Mutating a nanobody against a bacterial ankyrin repeat protein

The target, an ankyrin repeat domain-containing protein from Gammaproteobacteria: MMNDEIEHNYQFERLLTAVLDEPEKVPAIVSEDRSILEERNCCDETALHWLAIENQLEGIALLRGLGAKISPWAIAHAIEAGSLDAVALMLELGGEPELEVCKKYLENRFWKLTKNQKRLVRSYFKQYGYEI

The starting nanobody, numbered sequentially along its chain: EVQLVESGGGLVQPGGSLRLSCAASGGTSRISRMGWFRQAPGKEREFVAAILMKSGNTAYADSVKGRFTISADNSKNTAYLQMNSLKPEDTAVYYCAKLPSDDSWDWGQGTLVTVSS

Computed backbone of the complex, before any changes:
């Protein structure tokens, strides 16, 4: 258990570092062991989830194109963080949101969204058949 | 395995300053969000500040805005809370927190800040 967590954190960090610093190497890394796409850090974030929260669009698209899952929590946390371009991209790429959590985070938790930002998020969701 | 270690608390006069630190011990992988909460005697724990560790996007409770500054050193998985213009009302145990993927914060043990003449 402890060794597994250290290894999972190491693999998460290896992938994330490549995405941010050497994206051209990412396809080869993934082809060696596809399970790296779903490795998690100590906060239970995959690399795509981390990138979504930090509004890193190129990384999101890269990993999704290689088969990474879009966690419903990634969408909710991107809303909470105000990473609205990442929200739009994840919905476009087929991410399925957790609606009750997204509704909650849209009404503000810590990073306060403006009225225009809230309207934009609702518009994104409506475009894909969701009501929030 | 990963534990949050707060430091920097202490006794300070009104108007003074303190800097709190929170490091993720054994931190081998980057986390996206860290924050600070506080709990004063007889009160509920309340949000103080949060930061996105890479982008630096910050959030503050209204009661501390303009006086407290949260910052991050992403390479060290460390967040800092610079507290200026301290008031007796800021007296509390300050908790560092990291947010896991579910809707709950994972807390450190806390560091006491006392603002008193």
């Amino acid at each position: 258990m402890m060794n597994d967590e250290i290894e999972h954190n190491y693999q998460f960090e290896r992938l994330l570092t490549a995405v941010l610093d050497e994206p051209e190497k990412v396809p080869a890394i993934v082809s060696e062991d596809r399970s790296i796409l779903e490795e998690r850090n100590c906060c239970d974030e995959t690399a795509l989830h981390w990138l979504a929260i930090e509004n890193q669009l190129e990384g999101i698209a890269l990993l999704r194109g290689l088969g990474a899952k879009i966690s419903p929590w990634a969408i909710a946390h991107a809303i909470e963080a105000g990473s609205l371009d990442a929200v739009a991209l994840m919905l476009e790429l087929g991410g399925e949101p957790e609606l009750e959590v997204c509704k909650k985070y849209l009404e503000n938790r810590f990073w306060k969204l403006t009225k225009n930002q809230k309207r934009l998020v609702r518009s994104y969701f409506k475009q894909y058949g969701y009501e929030i | 395995e990963v534990q949050l270690v707060e430091s920097g608390g202490g006794l300070v006069q009104p108007g003074g300053s303190l800097r709190l630190s929170c490091a993720a011990s054994g931190g081998t992988s980057r986390i996206s969000r860290m924050g600070w909460f506080r709990q004063a005697p007889g009160k509920e724990r309340e949000f103080v500040a949060a930061i996105l560790m890479k982008s630096g996007n910050t959030a503050y409770a209204d009661s501390v805005k303009g006086r407290f500054t949260i910052s991050a050193d992403n390479s060290k998985n460390t967040a800092y809370l610079q507290m200026n213009s301290l008031k007796p009302e800021d007296t509390a145990v300050y908790y560092c927190a990291k947010l896991p993927s579910d809707d709950s914060w994972d807390w450190g043990q806390g560091t006491l800040v006392t603002v008193s003449s």

All structures and outcomes here are computed predictions, untested by experiment.

Problem: What does D102L, in the nanobody's CDR3 loop, do to the starting design?

Solution: Predicted binding is essentially unchanged. Asp102 only grazes target Trp73 and His77, and leucine likewise skims Trp73 and Tyr105, so a greasier side chain apparently finds little to grip. The starting sequence remains the working design.

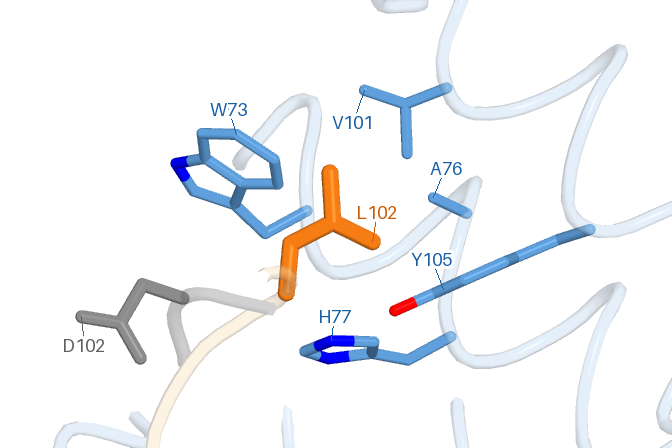
D102L near target Trp73, His77 and Tyr105, with the old side chain gray, the new one orange and target residues blue. Dashes in these pictures mark polar contacts in a single prediction; some don't hold up in repeat predictions, and the text doesn't count them.

Problem: How does I31V/S32R/K98R, spanning CDR1 and CDR3, fare?

Solution: This candidate is predicted to bind far more weakly and is dropped. Originally, Ile31 and Lys98 rest against target Cys43, while Ser32 hydrogen-bonds to target Glu45 beside Trp50 and Ile53. Arginine may crowd that spot, but no reliable bound structure emerges, and no mutation can be singled out.

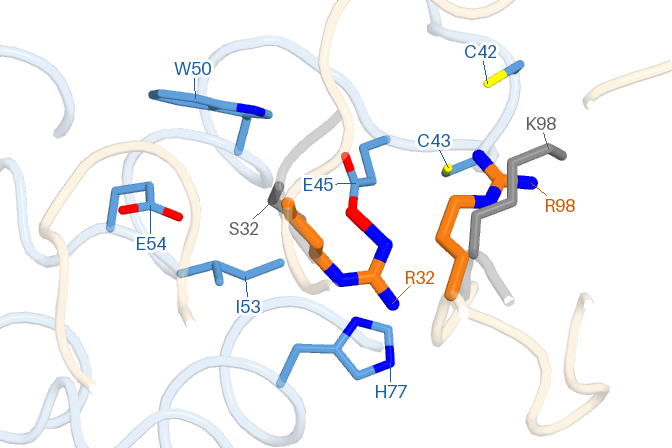
S32R and K98R with target Cys42, Cys43, Glu45, Trp50 and Ile53.

Problem: What follows from S101A in CDR3?

Solution: Computed binding holds level, and the working design stays. Ser101 hydrogen-bonds to target Cys43, Asp44 and His77, whereas alanine keeps no consistent contact. The contacts do not explain why this loss costs so little.

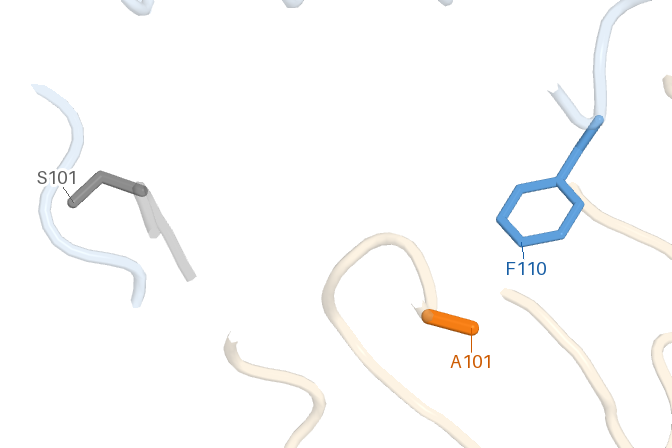
S101A with target Phe110, the old binder laid onto the new pose.

Problem: What is the effect of L52K in CDR2?

Solution: Predicted binding hardly moves, so leucine stays. Lysine preserves leucine's packing against target Ala81 and Trp111 and adds hydrogen bonds to target Ser83 and the backbone of Ile53 and Ala81. Binder Arg33, however, loses its salt bridge to target Glu45, so gains and losses may cancel.

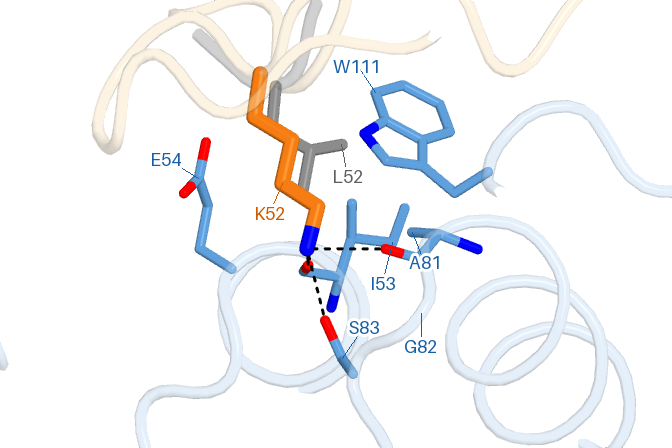
L52K among target Ile53, Ala81, Ser83 and Trp111.

Problem: How does S32Y/L52Y/S101A compare?

Solution: Computed binding goes down sharply, and the candidate is discarded. With no dependable pose, its contacts are unknown. S101A was tolerated alone, so suspicion falls on the tyrosines, which may be too bulky where Ser32 meets target Trp50 or Leu52 meets target Trp111.

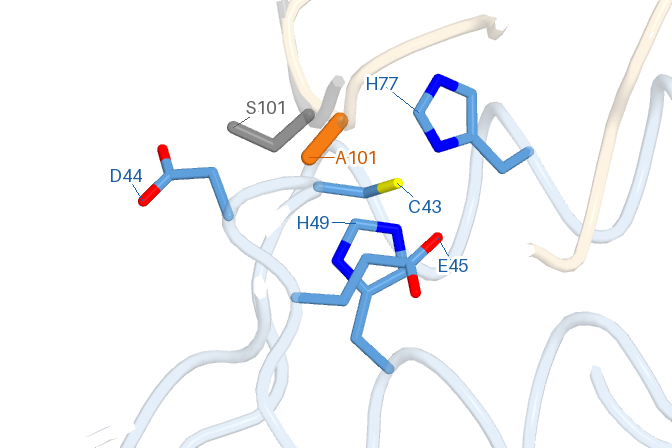
S101A beside target Cys43, Asp44 and His77.

Problem: What happens with I31F/R33N/L52K, in CDR1 and CDR2?

Solution: The combination is predicted to diminish binding greatly, yields no trustworthy pose and is dropped. Binder Arg33 normally forms salt bridges with target Glu45 and Glu80, which short, neutral asparagine cannot reproduce. That is a plausible cause, though not isolated here.

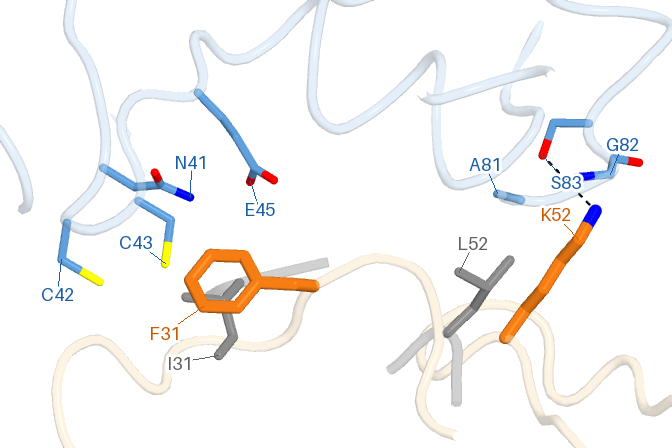
I31F and L52K with target Cys42, Cys43, Ala81 and Ser83.

Problem: What does T28Q/I31W/A50F do in those same loops?

Solution: It is predicted to weaken binding and is set aside. Gln28 stays peripheral, like the threonine it replaces. Trp31 extends from target Cys43 to Cys42, and Phe50 from target Trp111 to Phe110. Binder Arg33 loses its bridge to target Glu45, but L52K tolerated that loss, so the contacts leave the decline unexplained.

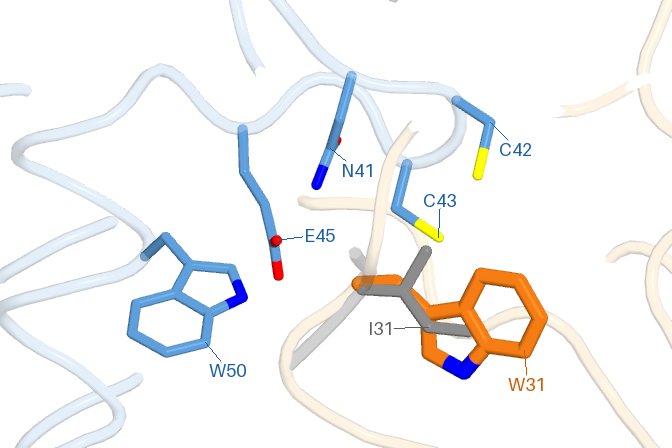
I31W beside target Cys42, Cys43 and Trp50.

Problem: How does S29F/P100R/S101A, in CDR1 and CDR3, perform?

Solution: Predicted binding is about the same, and nothing is carried forward. Phe29 still touches target Asn9 but lacks serine's hydrogen bond to it. Arg100 adds a hydrogen bond to the backbone of target Cys42. Ala101 here retains the backbone bond to target Cys43, which needs no serine hydroxyl.

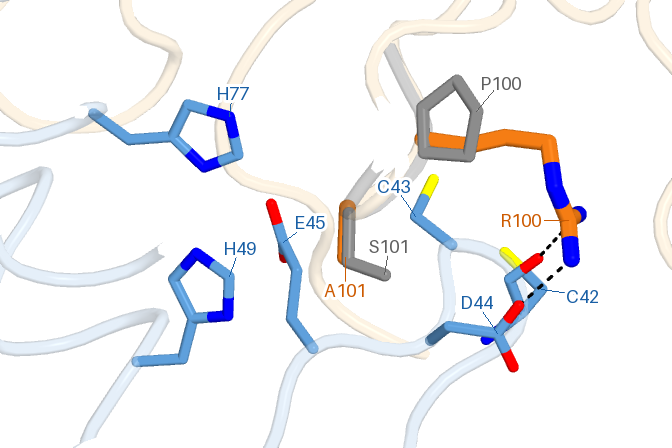
S101A and P100R with target Cys42, Cys43 and Asp44.

Problem: What comes of R33L in CDR1?

Solution: This mutation alone is predicted to weaken binding drastically, leaving no credible pose, so arginine stays. Besides bridging target Glu45 and Glu80, Arg33 hydrogen-bonds to target His77 and lies against Ile53 and Trp111. Leucine offers a greasy surface without charge or hydrogen bonding, suggesting that this acidic site needs arginine's long, positive side chain.

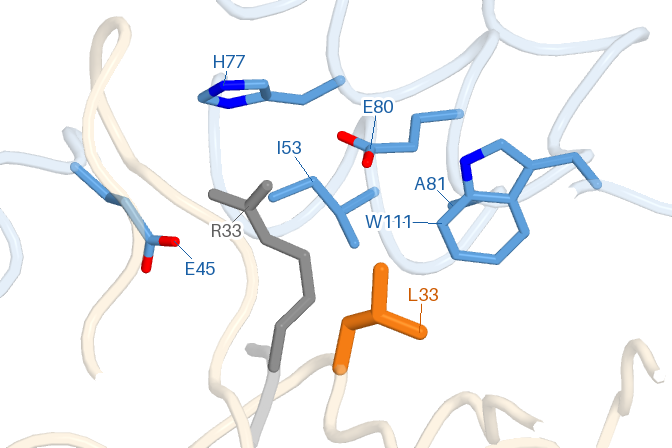
R33L among target Glu45, His77, Glu80 and Trp111.

Problem: What about L52M in CDR2?

Solution: Computed binding goes down, and leucine is retained. Methionine touches the same target residues, Ala81 and Trp111, and CDR1 even gains packing. The contacts offer no explanation, and flexibility alone is unconvincing because lysine was tolerated here.

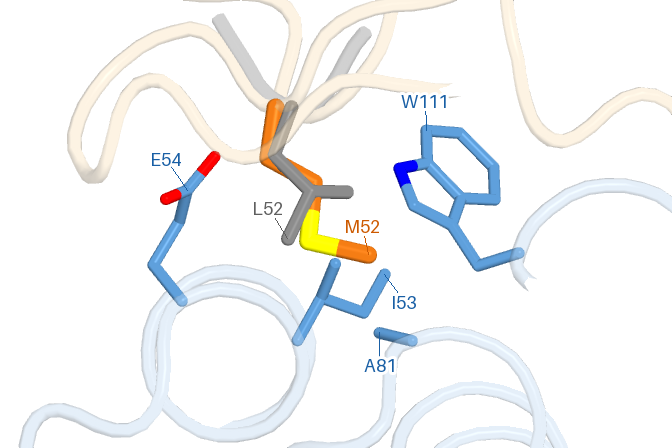
L52M beside target Ala81 and Trp111.

Problem: What does N57G change in CDR2?

Solution: The candidate is predicted to bind more tightly and becomes the working design. Glycine gives up asparagine's hydrogen bond to the backbone of target Ala81 but keeps its own backbone bond to target Trp111. CDR1 gains packing against target Asn41, Cys42 and Trp50, yet did so with L52M too. Glycine may let the loop settle more comfortably, though the contacts cannot establish this.

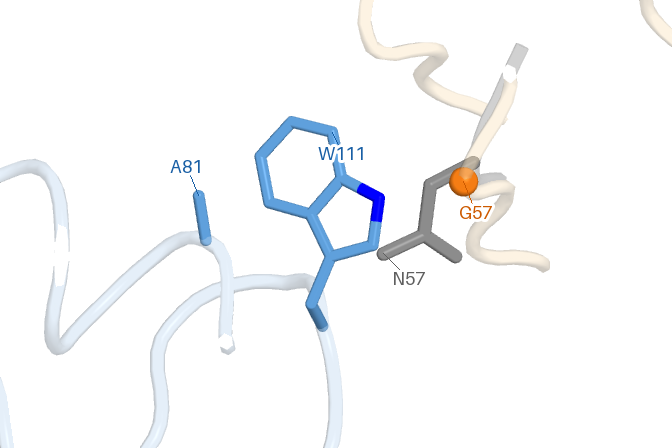
N57G next to target Ala81 and Trp111.

Problem: How does R30S/K54Y/P100R, one mutation in each CDR, fare?

Solution: It is predicted to boost binding, and all three mutations enter the working design. Ser30 trades arginine's salt bridge with target Glu13 for a hydrogen bond, keeping its backbone bonds. Tyr54 preserves lysine's contacts with target Trp50 and Glu54 and also reaches Leu20 and Gln56, plausibly because a broad ring suits this partly hydrophobic patch. Arg100 bonds to the backbone of target Cys42, where proline had no lasting contact. The credit cannot be divided.

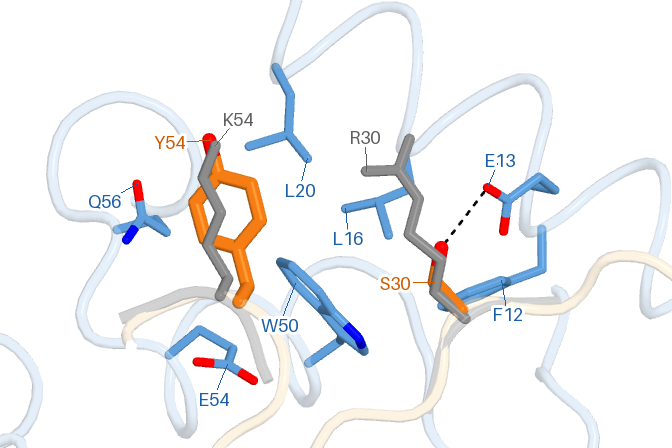
R30S and K54Y with target Glu13, Leu20, Trp50, Glu54 and Gln56.

Problem: What does I31F do by itself in CDR1?

Solution: Computed binding stays roughly level, so isoleucine remains. Both side chains lie against target Cys42 and Cys43, and the ring finds no new partner. Elsewhere, binder Asp62 gains a salt bridge to target Lys112, while binder Ser32 loses packing against target Trp50.

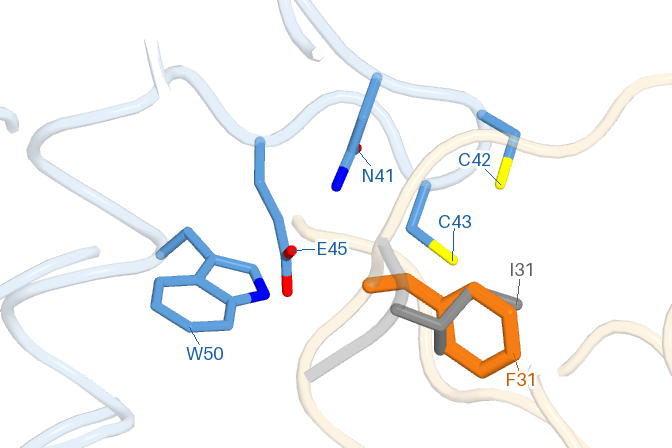
I31F against target Cys42 and Cys43.

Problem: What results from I31F/G57N/S101A?

Solution: Predicted binding shows no real change, and the working design stands. Phe31 keeps the contacts with the target cysteines, Asn57 keeps the backbone bond to target Trp111, and Ala101 packs against target Asp44 instead of hydrogen-bonding to it. Restoring asparagine carries no evident net cost, so glycine's advantage may depend on the surrounding sequence.

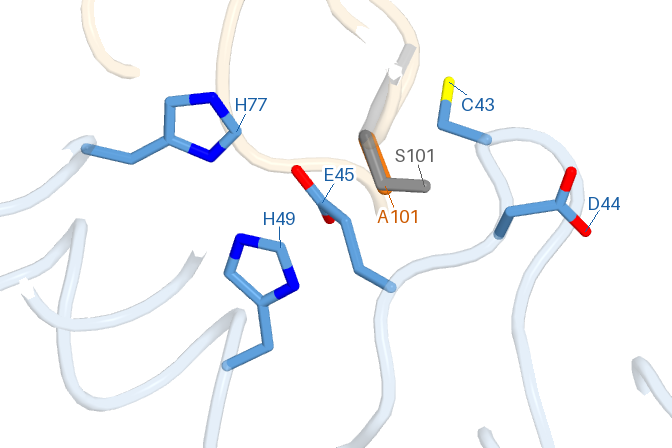
S101A with target Cys43, Asp44 and Glu45.

Problem: What is the outcome of S32P/L99G/S101A, in CDR1 and CDR3?

Solution: Computed binding goes up, making this the working design. Pro32 replaces serine's hydrogen bond to target Glu45 with packing and still meets Trp50, Ile53 and Glu54; its compact ring may steady the loop. Gly99, like leucine, only brushes the target, and Ala101 keeps the backbone bond to target Cys43. Binder Asp103 loses a salt bridge to target Arg109 but escapes a like-charge encounter with Glu80. No single mutation can claim the gain.

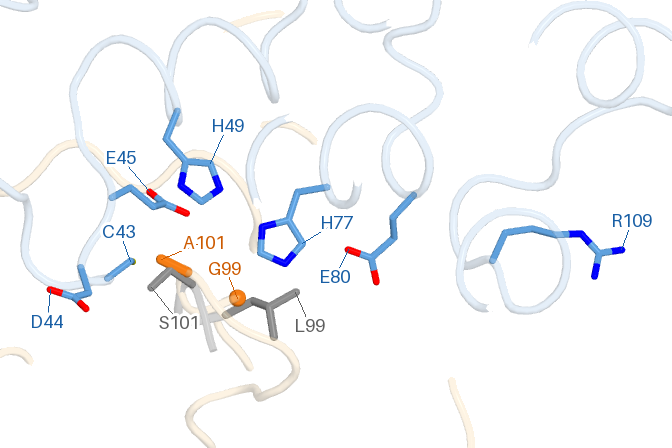
S101A and L99G with target Cys43, Asp44, Glu45, Glu80 and Arg109.

Problem: How does P32W/R100I/D102W compare?

Solution: It is predicted to bind much more weakly and is rejected, with no reliable structure to inspect. Arg100 had become peripheral and Asp102 lay against target Trp73, while Pro32 nestled among target Glu45, Trp50 and Ile53. Crowding at binder position 32 would fit the arginine and tyrosine results, although each involved other mutations.

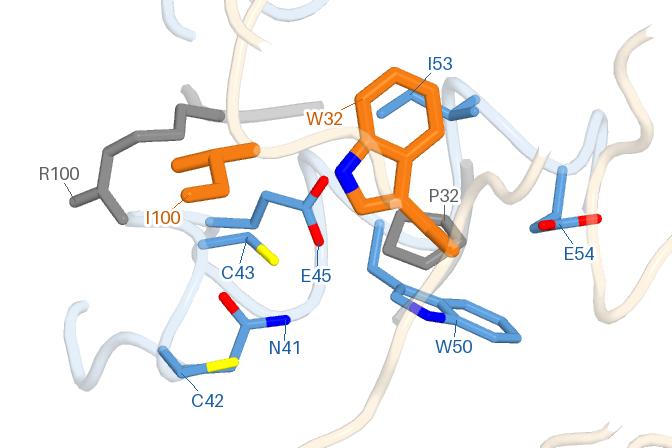
P32W and R100I with target Cys42, Glu45, Trp50 and Ile53.

Problem: What does R33F/T58Y/G99W do across the three CDRs?

Solution: Computed binding falls steeply, no convincing pose forms, and the working design is kept. Thr58 and Gly99 had only glancing contacts, whereas Arg33 paired with target Glu45 and Glu80. Losing that charge probably matters, as with R33L, though the other large rings may contribute.

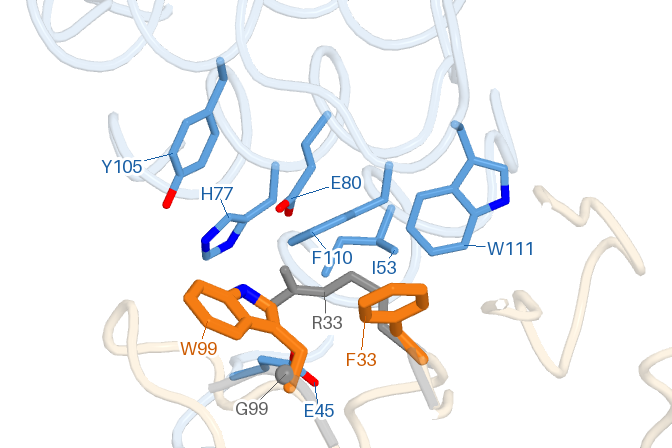
R33F and G99W with target Glu45, His77, Glu80 and Trp111, the variant laid onto the earlier design's pose.

The best design overall carries R30S/S32P/K54Y/N57G/L99G/P100R/S101A. It has a confidently modelled interface and is predicted to bind far more tightly than the starting nanobody.

Its sequence: EVQLVESGGGLVQPGGSLRLSCAASGGTSSIPRMGWFRQAPGKEREFVAAILMYSGGTAYADSVKGRFTISADNSKNTAYLQMNSLKPEDTAVYYCAKGRADDSWDWGQGTLVTVSS

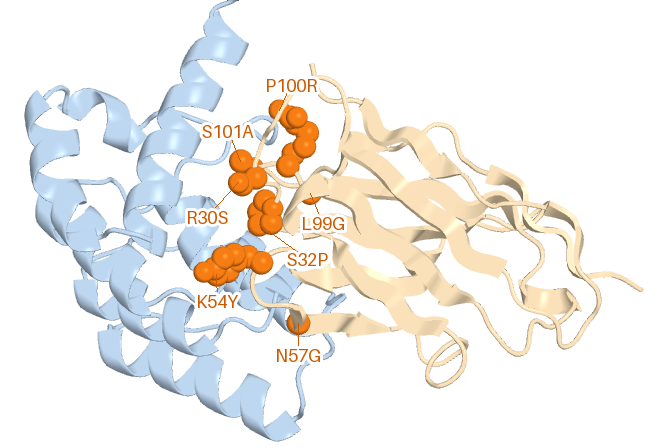
The whole final complex, with the target pale blue, the binder pale orange and side chains that differ from the start as orange spheres.

Above all, the predictions favor arginine at binder position 33, pairing with target Glu45 and Glu80. Beside it, they favor a compact residue at 32 against target Trp50 and Ile53, and isoleucine or phenylalanine at 31 against target Cys42 and Cys43. Target Phe110 and Trp111 are covered by nonpolar binder residues: Phe37, Phe47, Ala50, Leu52, Ala59 and Trp105. Glycine suits binder position 57, while Ser30 and Tyr54 are favored as part of a combination. Backbone hydrogen bonds from CDR2 to target Glu54 and from binder position 101 to target Cys43 persist in the best design, as does the salt bridge from binder Asp103 to target Lys104.

The predictions argue against replacing binder Arg33, against methionine at 52 and, less directly, against bulky side chains at 32. Extra contacts alone are a poor guide, since several candidates gain them with no rise in computed binding.